Q: What is the target, and where does the binder sit?

A: The target is a phosphotyrosine protein phosphatase I domain-containing protein from Methanogenium. A helical, 90-residue minibinder lies across a patch of its loops and helices that mixes hydrophobic and charged side chains. All structures and binding outcomes here are computed, not measured.

Q: The target sequence is: MKQDILFVCNHNAGRSQMAEAYMNTRYGERYAAFSAGNYPSASMSEYTIRVMEEAGIVMTGHSPKPLTSFMGRQFDTIARLCDCSGTCPVLPPARRVIDHPFPDPSEFVGSDGDIMAGFRHVRDLVFAWVDEIFGVAAGVRITWQRPEGPMPPAILCSDTGRQLQDVIHDICLQLTNRGIPCTIAEEDGPLQLSFNGVPFEEIVPIYIPKSCSMCGSCDGSEGECAGGRRYEGIPESVVRLAGMRAAGLK

The starting binder is: MSIAEELRRIRSVEEAIEFLDKIYEEYGEDEEKKKEIIEIIKEVLEESKNPFLKKIYARIFKAFLAWVNAESPEEFEFLKDFYKLVLERD

Predicted starting complex, target first:
């Protein structure tokens, strides 16, 4: 079935409305897109309507909406298109959250033509980004950050004992054999494994038993075992499941 | 026989695979029962004093914990086949 995507900006009168309308127009066979605002405006920006109509997209029926309109729903992706430095409102449930701020077109000043050029610029940035992230040619890009050093120690999967590098290559080979493009990028840094920019722990959220015996005793260390911890080590089974989900193999 | 009693009778990797096959077949789509079973496996693991059996129970527990996250028939079939293959080779 279609994936549900929520685009969020502050006023829901520009950037998030552009993304919603474009997503539904271009990618509506694969996605159902919605939008909301942290602090929605009373009405759509006239400039948003005009630049979207230049692109052949009619904005009839679009209006600013608050995030609270969506709290009873679950989304596959929520994308925040504005910088909410400071206090960010609570989001509805989502399988992943993307932060990709765009320039605020309402801050552009000048003549009507100057403001239109600013809105047109932001529209083009939003369209290009939506195409890049949600386009049909997207495969799976596995990003593996490893501890720094000339010969970092082998990282063994916690459930099987296989080397993580071998598991990553196996996943990529399996996807390629199924006709799904796959690449692996290795980087220096704290240990992290991501699929298309999303950490595997967010793709496959952990179920945590009331008492965690997998890591030994959990008394006195509630933050380590009680809901605030990610997987103990890196389980091969979970990594492979994350790869399937990132590839859309549901 | 209860699930805990069946688990306590396991003495080998082959029997662990048979146990997982039975549980996957019988309770594969019962989310409430899956959560109950995970707690049972944990209890048996914690009470065991035999190091060999604790290792088997720990592997069953880790396999089952990952399986609880299956959201589709394809994911379920993958996890079932994956753990059988891994348990047999290790």

Taking that as the first reference, is it correct that the L65Y+Y83F mutant outperforms it?

A: Incorrect; it is predicted to underperform. In the binder's helix 4, L65 rests against target Y207, P209 and M214, while Y83 has no lasting contact. A bulkier tyrosine may fit poorly at 65, but the mutant cannot be placed reliably, and neither substitution is isolated.

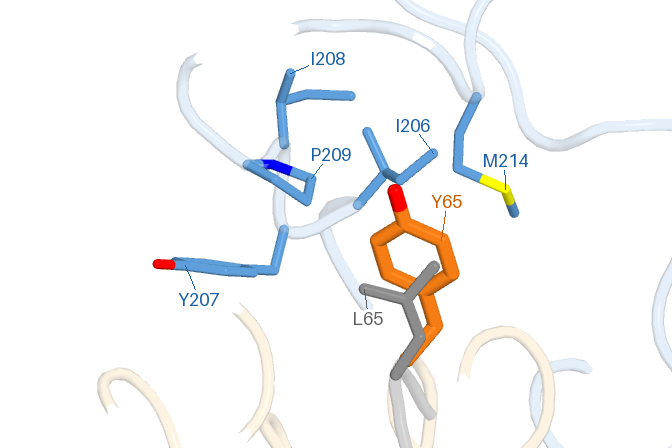
L65Y near target Y207, P209 and M214, with the old side chain gray, the new one orange and target residues blue. These views use one predicted model apiece and draw its polar contacts as dashes; the text counts only contacts that most of the models share.

Q: What happens to binding when the binder carries K42L?

A: Predicted binding improves. In helix 3, K42 hydrogen-bonds to target S211 and touches C212. Leucine gives up the bond, keeps both neighbours and adds P209, suggesting that this spot suits a nonpolar side chain. Binder V86 and R89 also gain contacts with target D159 and G161. This mutant becomes the reference.

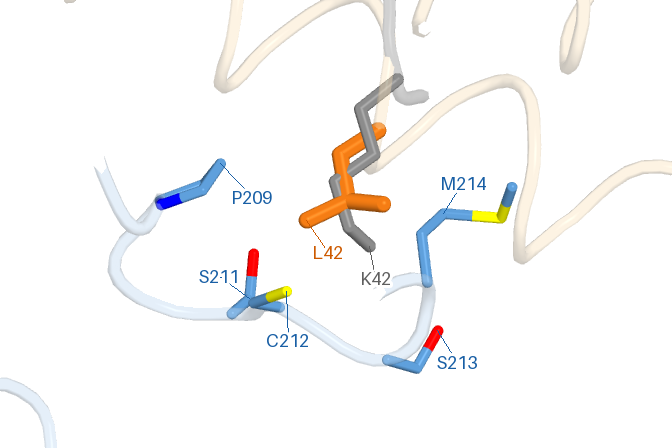
K42L beside target P209, S211 and C212.

Q: Does F61Y+F82M make the binder stick better?

A: Yes, modelled binding improves greatly. Position 61 loses target P209 and only grazes M214. In helix 6, M82 keeps target E236, S237 and R240 but leaves T160. Elsewhere, binder K62 gains a hydrogen bond to the target S158 backbone, A66 meets target V238, and E74 forms a salt bridge with target R178. Flexible methionine may let the helices settle better, though either substitution could be responsible. Both enter the reference.

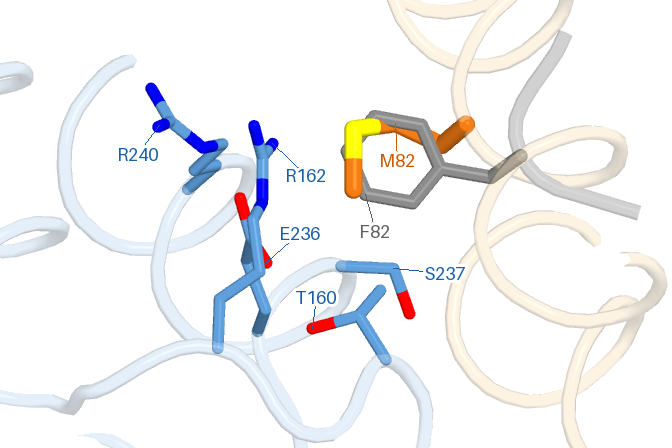
F82M among target T160, E236, S237 and R240.

Q: Does E39F+V68K+L79M make it a weaker binder?

A: Yes, it is predicted to be far weaker, with no dependable bound arrangement. Binder E39 hydrogen-bonds to target Y207 and the K210 backbone, V68 lies against Y207, and L79 skims target S237. Phenylalanine's side chain cannot make those bonds, and lysine puts charge into a nonpolar contact; either could hurt.

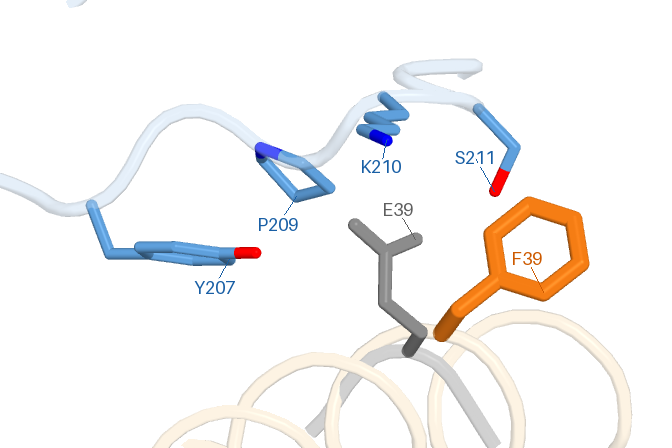
E39F laid onto the earlier design's pose, near target Y207, P209 and K210.

Q: How does E39D alter recognition of the target?

A: Predicted recognition is essentially unchanged, so the reference stays. The shorter aspartate keeps the bond to target Y207 and the contact with P209 but loses K210, while binder K62 loses a salt bridge to target E232. Keeping a carboxylate near Y207 may be enough.

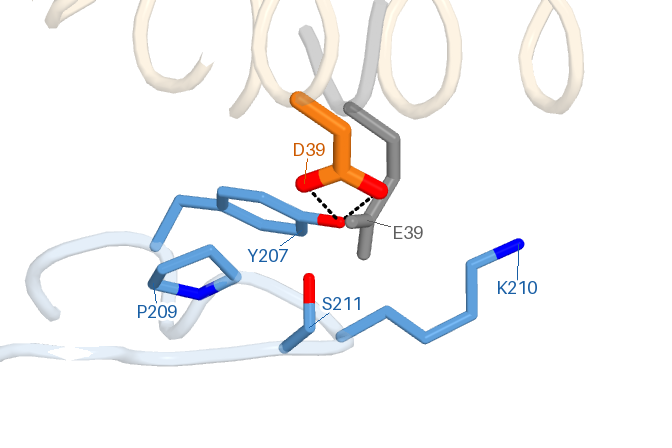
E39D beside target Y207, P209 and K210.

Q: Should K35Y+E71P+F78Y go into affinity maturation?

A: No; it is expected to undermine binding severely. Binder K35 lies on target Y207, loop residue E71 brushes R245, and F78 covers R240 and M244. Proline could strain the loop, or either tyrosine could crowd its site, but without a trustworthy model of the complex the cause stays open.

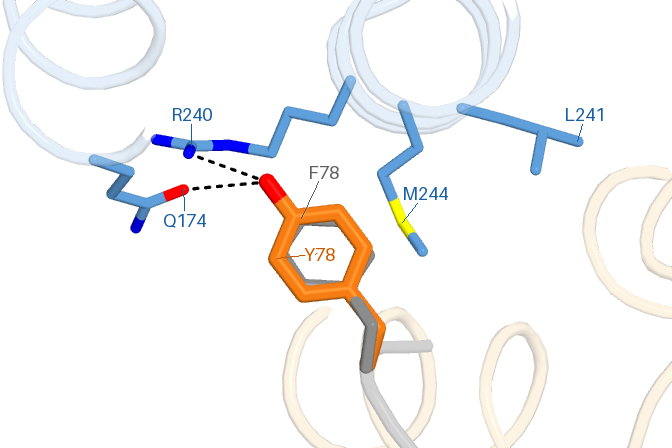
F78Y near target R240, L241 and M244.

Q: Is it correct that K62H+N69Y+E74L outperforms the reference?

A: Incorrect; it falls far short in the prediction. H62 loses the lysine's links to target S158, D159 and E232. Y69 gains contacts with target I206 and Y207 but drops the hydrogen bond to the P205 backbone. L74 keeps target M244 but forfeits the R178 salt bridge. The added packing apparently cannot replace these polar links.

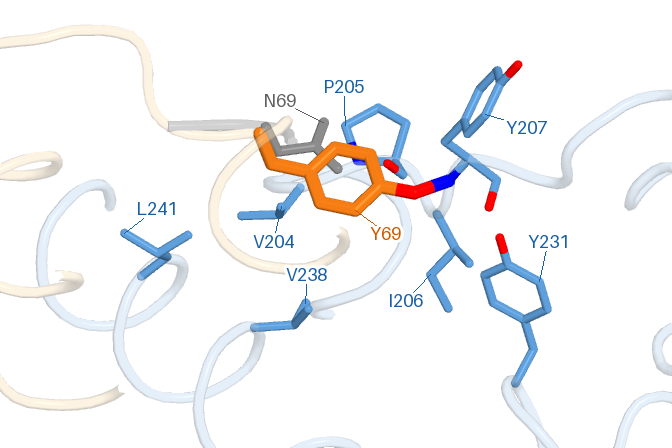
N69Y among target V204, P205, I206 and Y207.

Q: What happens to binding with N69M+E74F+E75V?

A: Predicted binding deteriorates sharply, and no convincing complex emerges. In the reference, N69 bonds to the target P205 backbone, while E74 and E75 in helix 5 pair with target R178 and R245. Hydrophobic side chains cannot reproduce those interactions, which plausibly explains the loss.

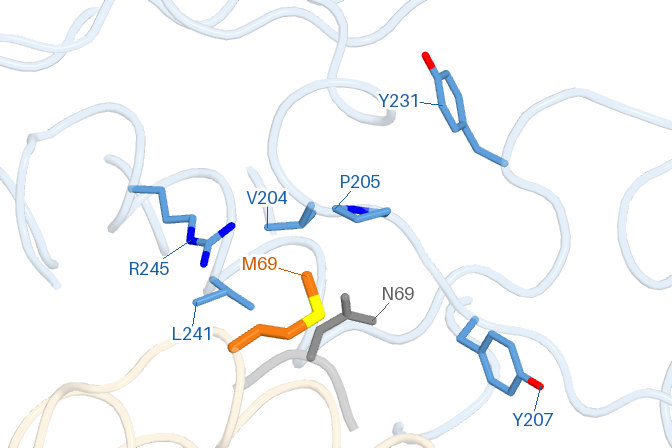
N69M near target V204, P205 and R245.

Q: Does I38G make the binder stick better?

A: No, computed binding is much worse. Glycine removes the helix 3 side chain that leans on target Y207, and may also loosen the helix. A new hydrogen bond from the binder's K35 backbone to Y207 does not appear to compensate.

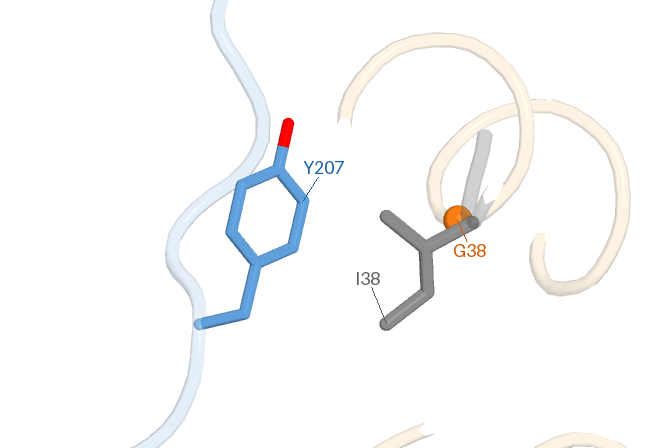
I38G beside target Y207.

Q: Is the I38G+N69Q mutant a weaker binder?

A: Yes, far weaker by prediction. G38 again loses target Y207, and binder E39 and K62 lose their bonds to target Y207 and S158. Q69 keeps the asparagine's contacts, so glycine, already damaging alone, is the likelier cause.

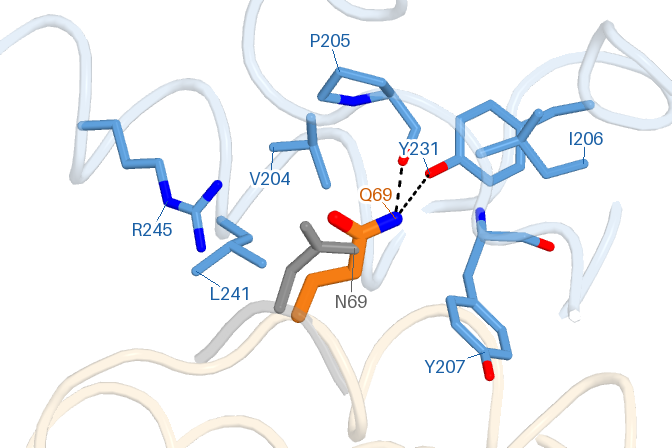
N69Q near target V204, P205 and R245.

Q: How does K35A alter recognition?

A: Modelled recognition worsens greatly. The long lysine lies against target Y207, which alanine hardly reaches, and binder A66 also loses target S237. Covering that tyrosine seems to need a longer side chain at 35.

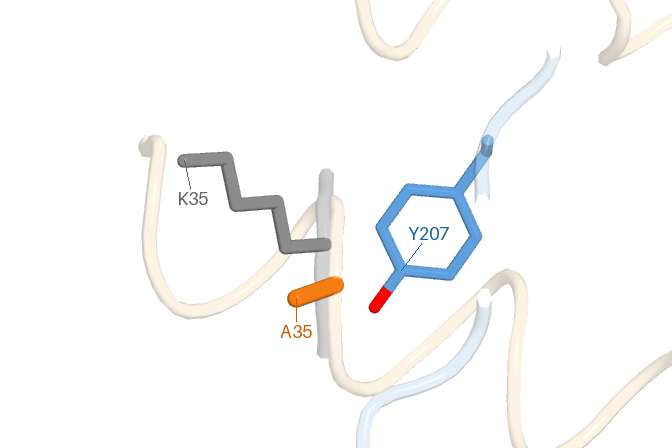
K35A beside target Y207.

Q: Should E74D+R89E go into affinity maturation?

A: No; it is predicted to cost a great deal of binding. D74 keeps its charge but loses target R178 and M244, presumably for lack of reach. Near the binder's end, R89 bonds to the target S158 backbone and touches T160 and G161, whereas glutamate only brushes D159, which may repel it. Either loss could dominate.

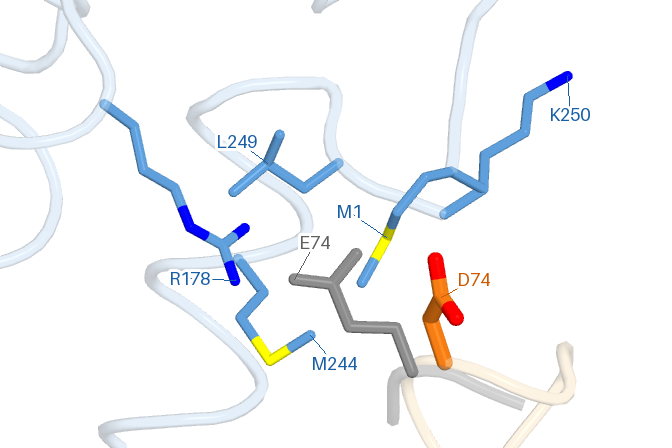
E74D near target R178, M244 and K250.

Q: Is it correct that K35E+N69Q+V86A outperforms the reference?

A: Incorrect; it is computed to do far worse, and its placement is uncertain. K35E reverses the charge beside target Y207, and V86A trims the helix 6 contact with target D159. These seem likelier causes than Q69, which can preserve the asparagine's bonds.

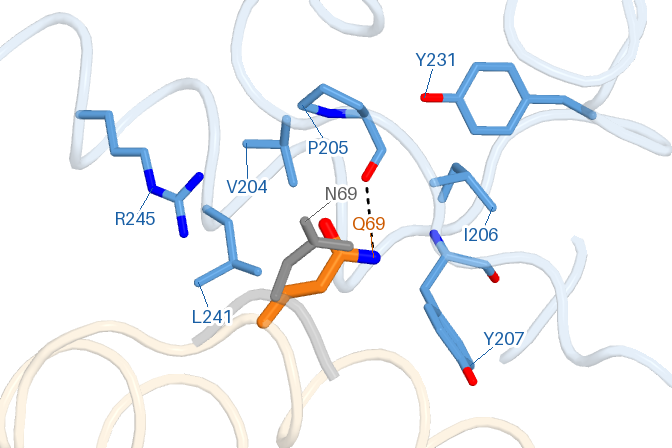
N69Q with target V204, P205, Y207 and R245.

Q: What happens to binding with E39D+N69Q+F76L?

A: Predicted binding improves, and this mutant becomes the reference. D39 bonds to target Y207 and the K210 backbone. Q69 retains target V204, the bond to the P205 backbone and its own backbone bond to R245. Position 76 has no stable target contact before or after. The contacts do not explain the gain, and no single substitution can take the credit.

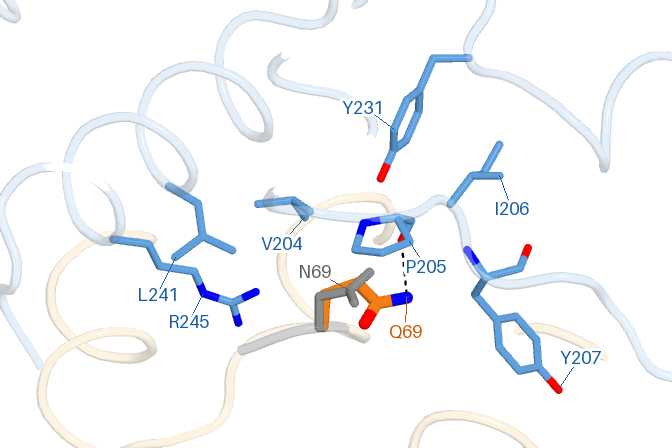
N69Q among target V204, P205, L241 and R245.

Q: Does Y61L+R89K make the binder stick better?

A: No, it makes predicted binding much worse. L61 loses a faint contact with target I206. K89 still touches target T160 and G161 but lacks the S158 bond, and binder D39 loses both its hydrogen bonds. Arginine's bonding geometry may matter beyond its charge, or the ring at 61 may support the interface indirectly.

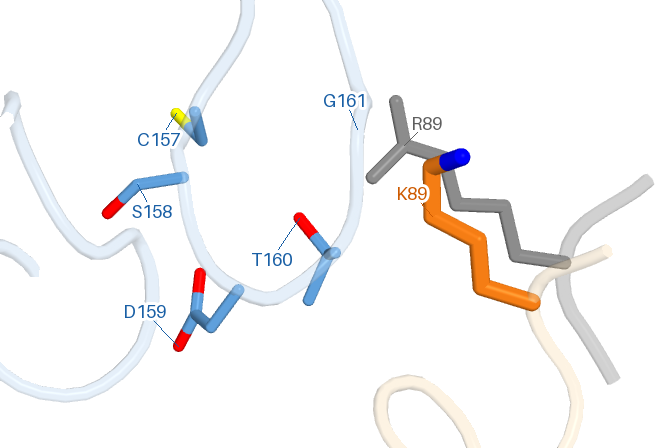
R89K beside target S158, T160 and G161.

Q: Does Y83R make it a weaker binder?

A: Yes, far weaker in the model. Neither residue at this helix 6 position holds a steady target contact, so direct contacts offer no explanation. Binder Y61 gains a bond to target R229 while D39 loses its bond to target Y207, hinting at an effect through the binder's own packing.

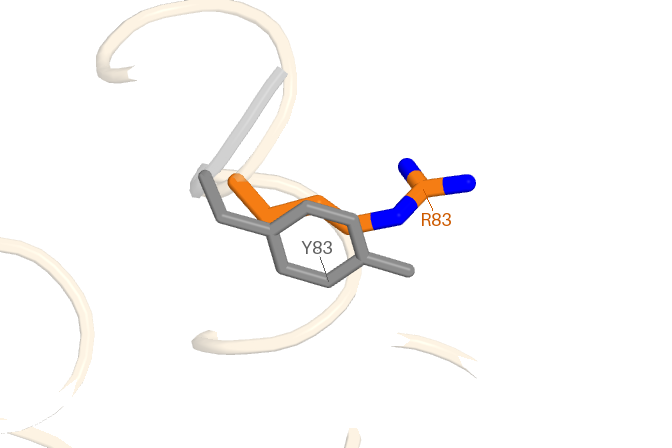
Y83R, with no target residue close enough to be drawn.

Q: How does A66I+E75S alter recognition?

A: Predicted recognition worsens greatly. I66 still meets target S237 and V238, while S75 trades target L241 and the R245 salt bridge for a bond to the K250 backbone. The binder shifts, and its D39 and K62 lose their hydrogen bonds. Extra bulk at 66, the missing charge at 75, or both may displace it.

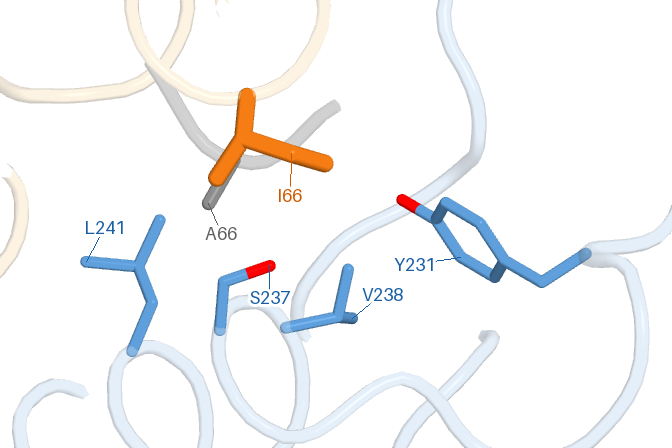
A66I among target Y231, S237, V238 and L241.

Q: Which design comes out best overall?

A: The one carrying E39D+K42L+F61Y+N69Q+F76L+F82M. It is predicted to bind far better than the start, with a confidently modelled interface.

Its sequence is: MSIAEELRRIRSVEEAIEFLDKIYEEYGEDEEKKKEIIDIILEVLEESKNPFLKKIYARIYKAFLAWVQAESPEELEFLKDMYKLVLERD

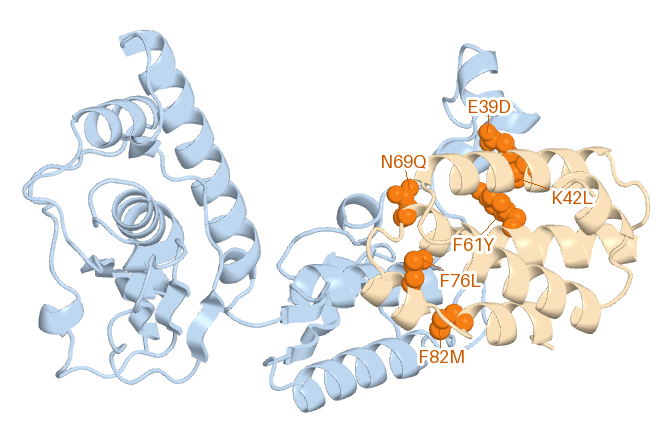
The whole final complex, with the target pale blue, the binder pale orange and side chains that differ from the start as orange spheres.

Q: What does this target want from a binder?

A: The predictions favor surrounding target Y207 with the binder's long K35, hydrophobic I38 and V68, and an acid at 39, with leucine at 42 against target P209. They favor an amide at 69 for the target P205 backbone, and glutamates at 74 and 75 for target R178 and R245. Binder K62 and R89 hold the target loop around S158, while small A66, aromatic F78 and flexible M82 cover the target helix from E236 to M244.

They disfavor trimming 35 or 38 and putting arginine at 83, even though that position lacks a steady target contact. Replacing the polar anchors with hydrophobic residues, shortening the two glutamates or enlarging 65 or 66 also looks risky, although that evidence comes only from combined substitutions.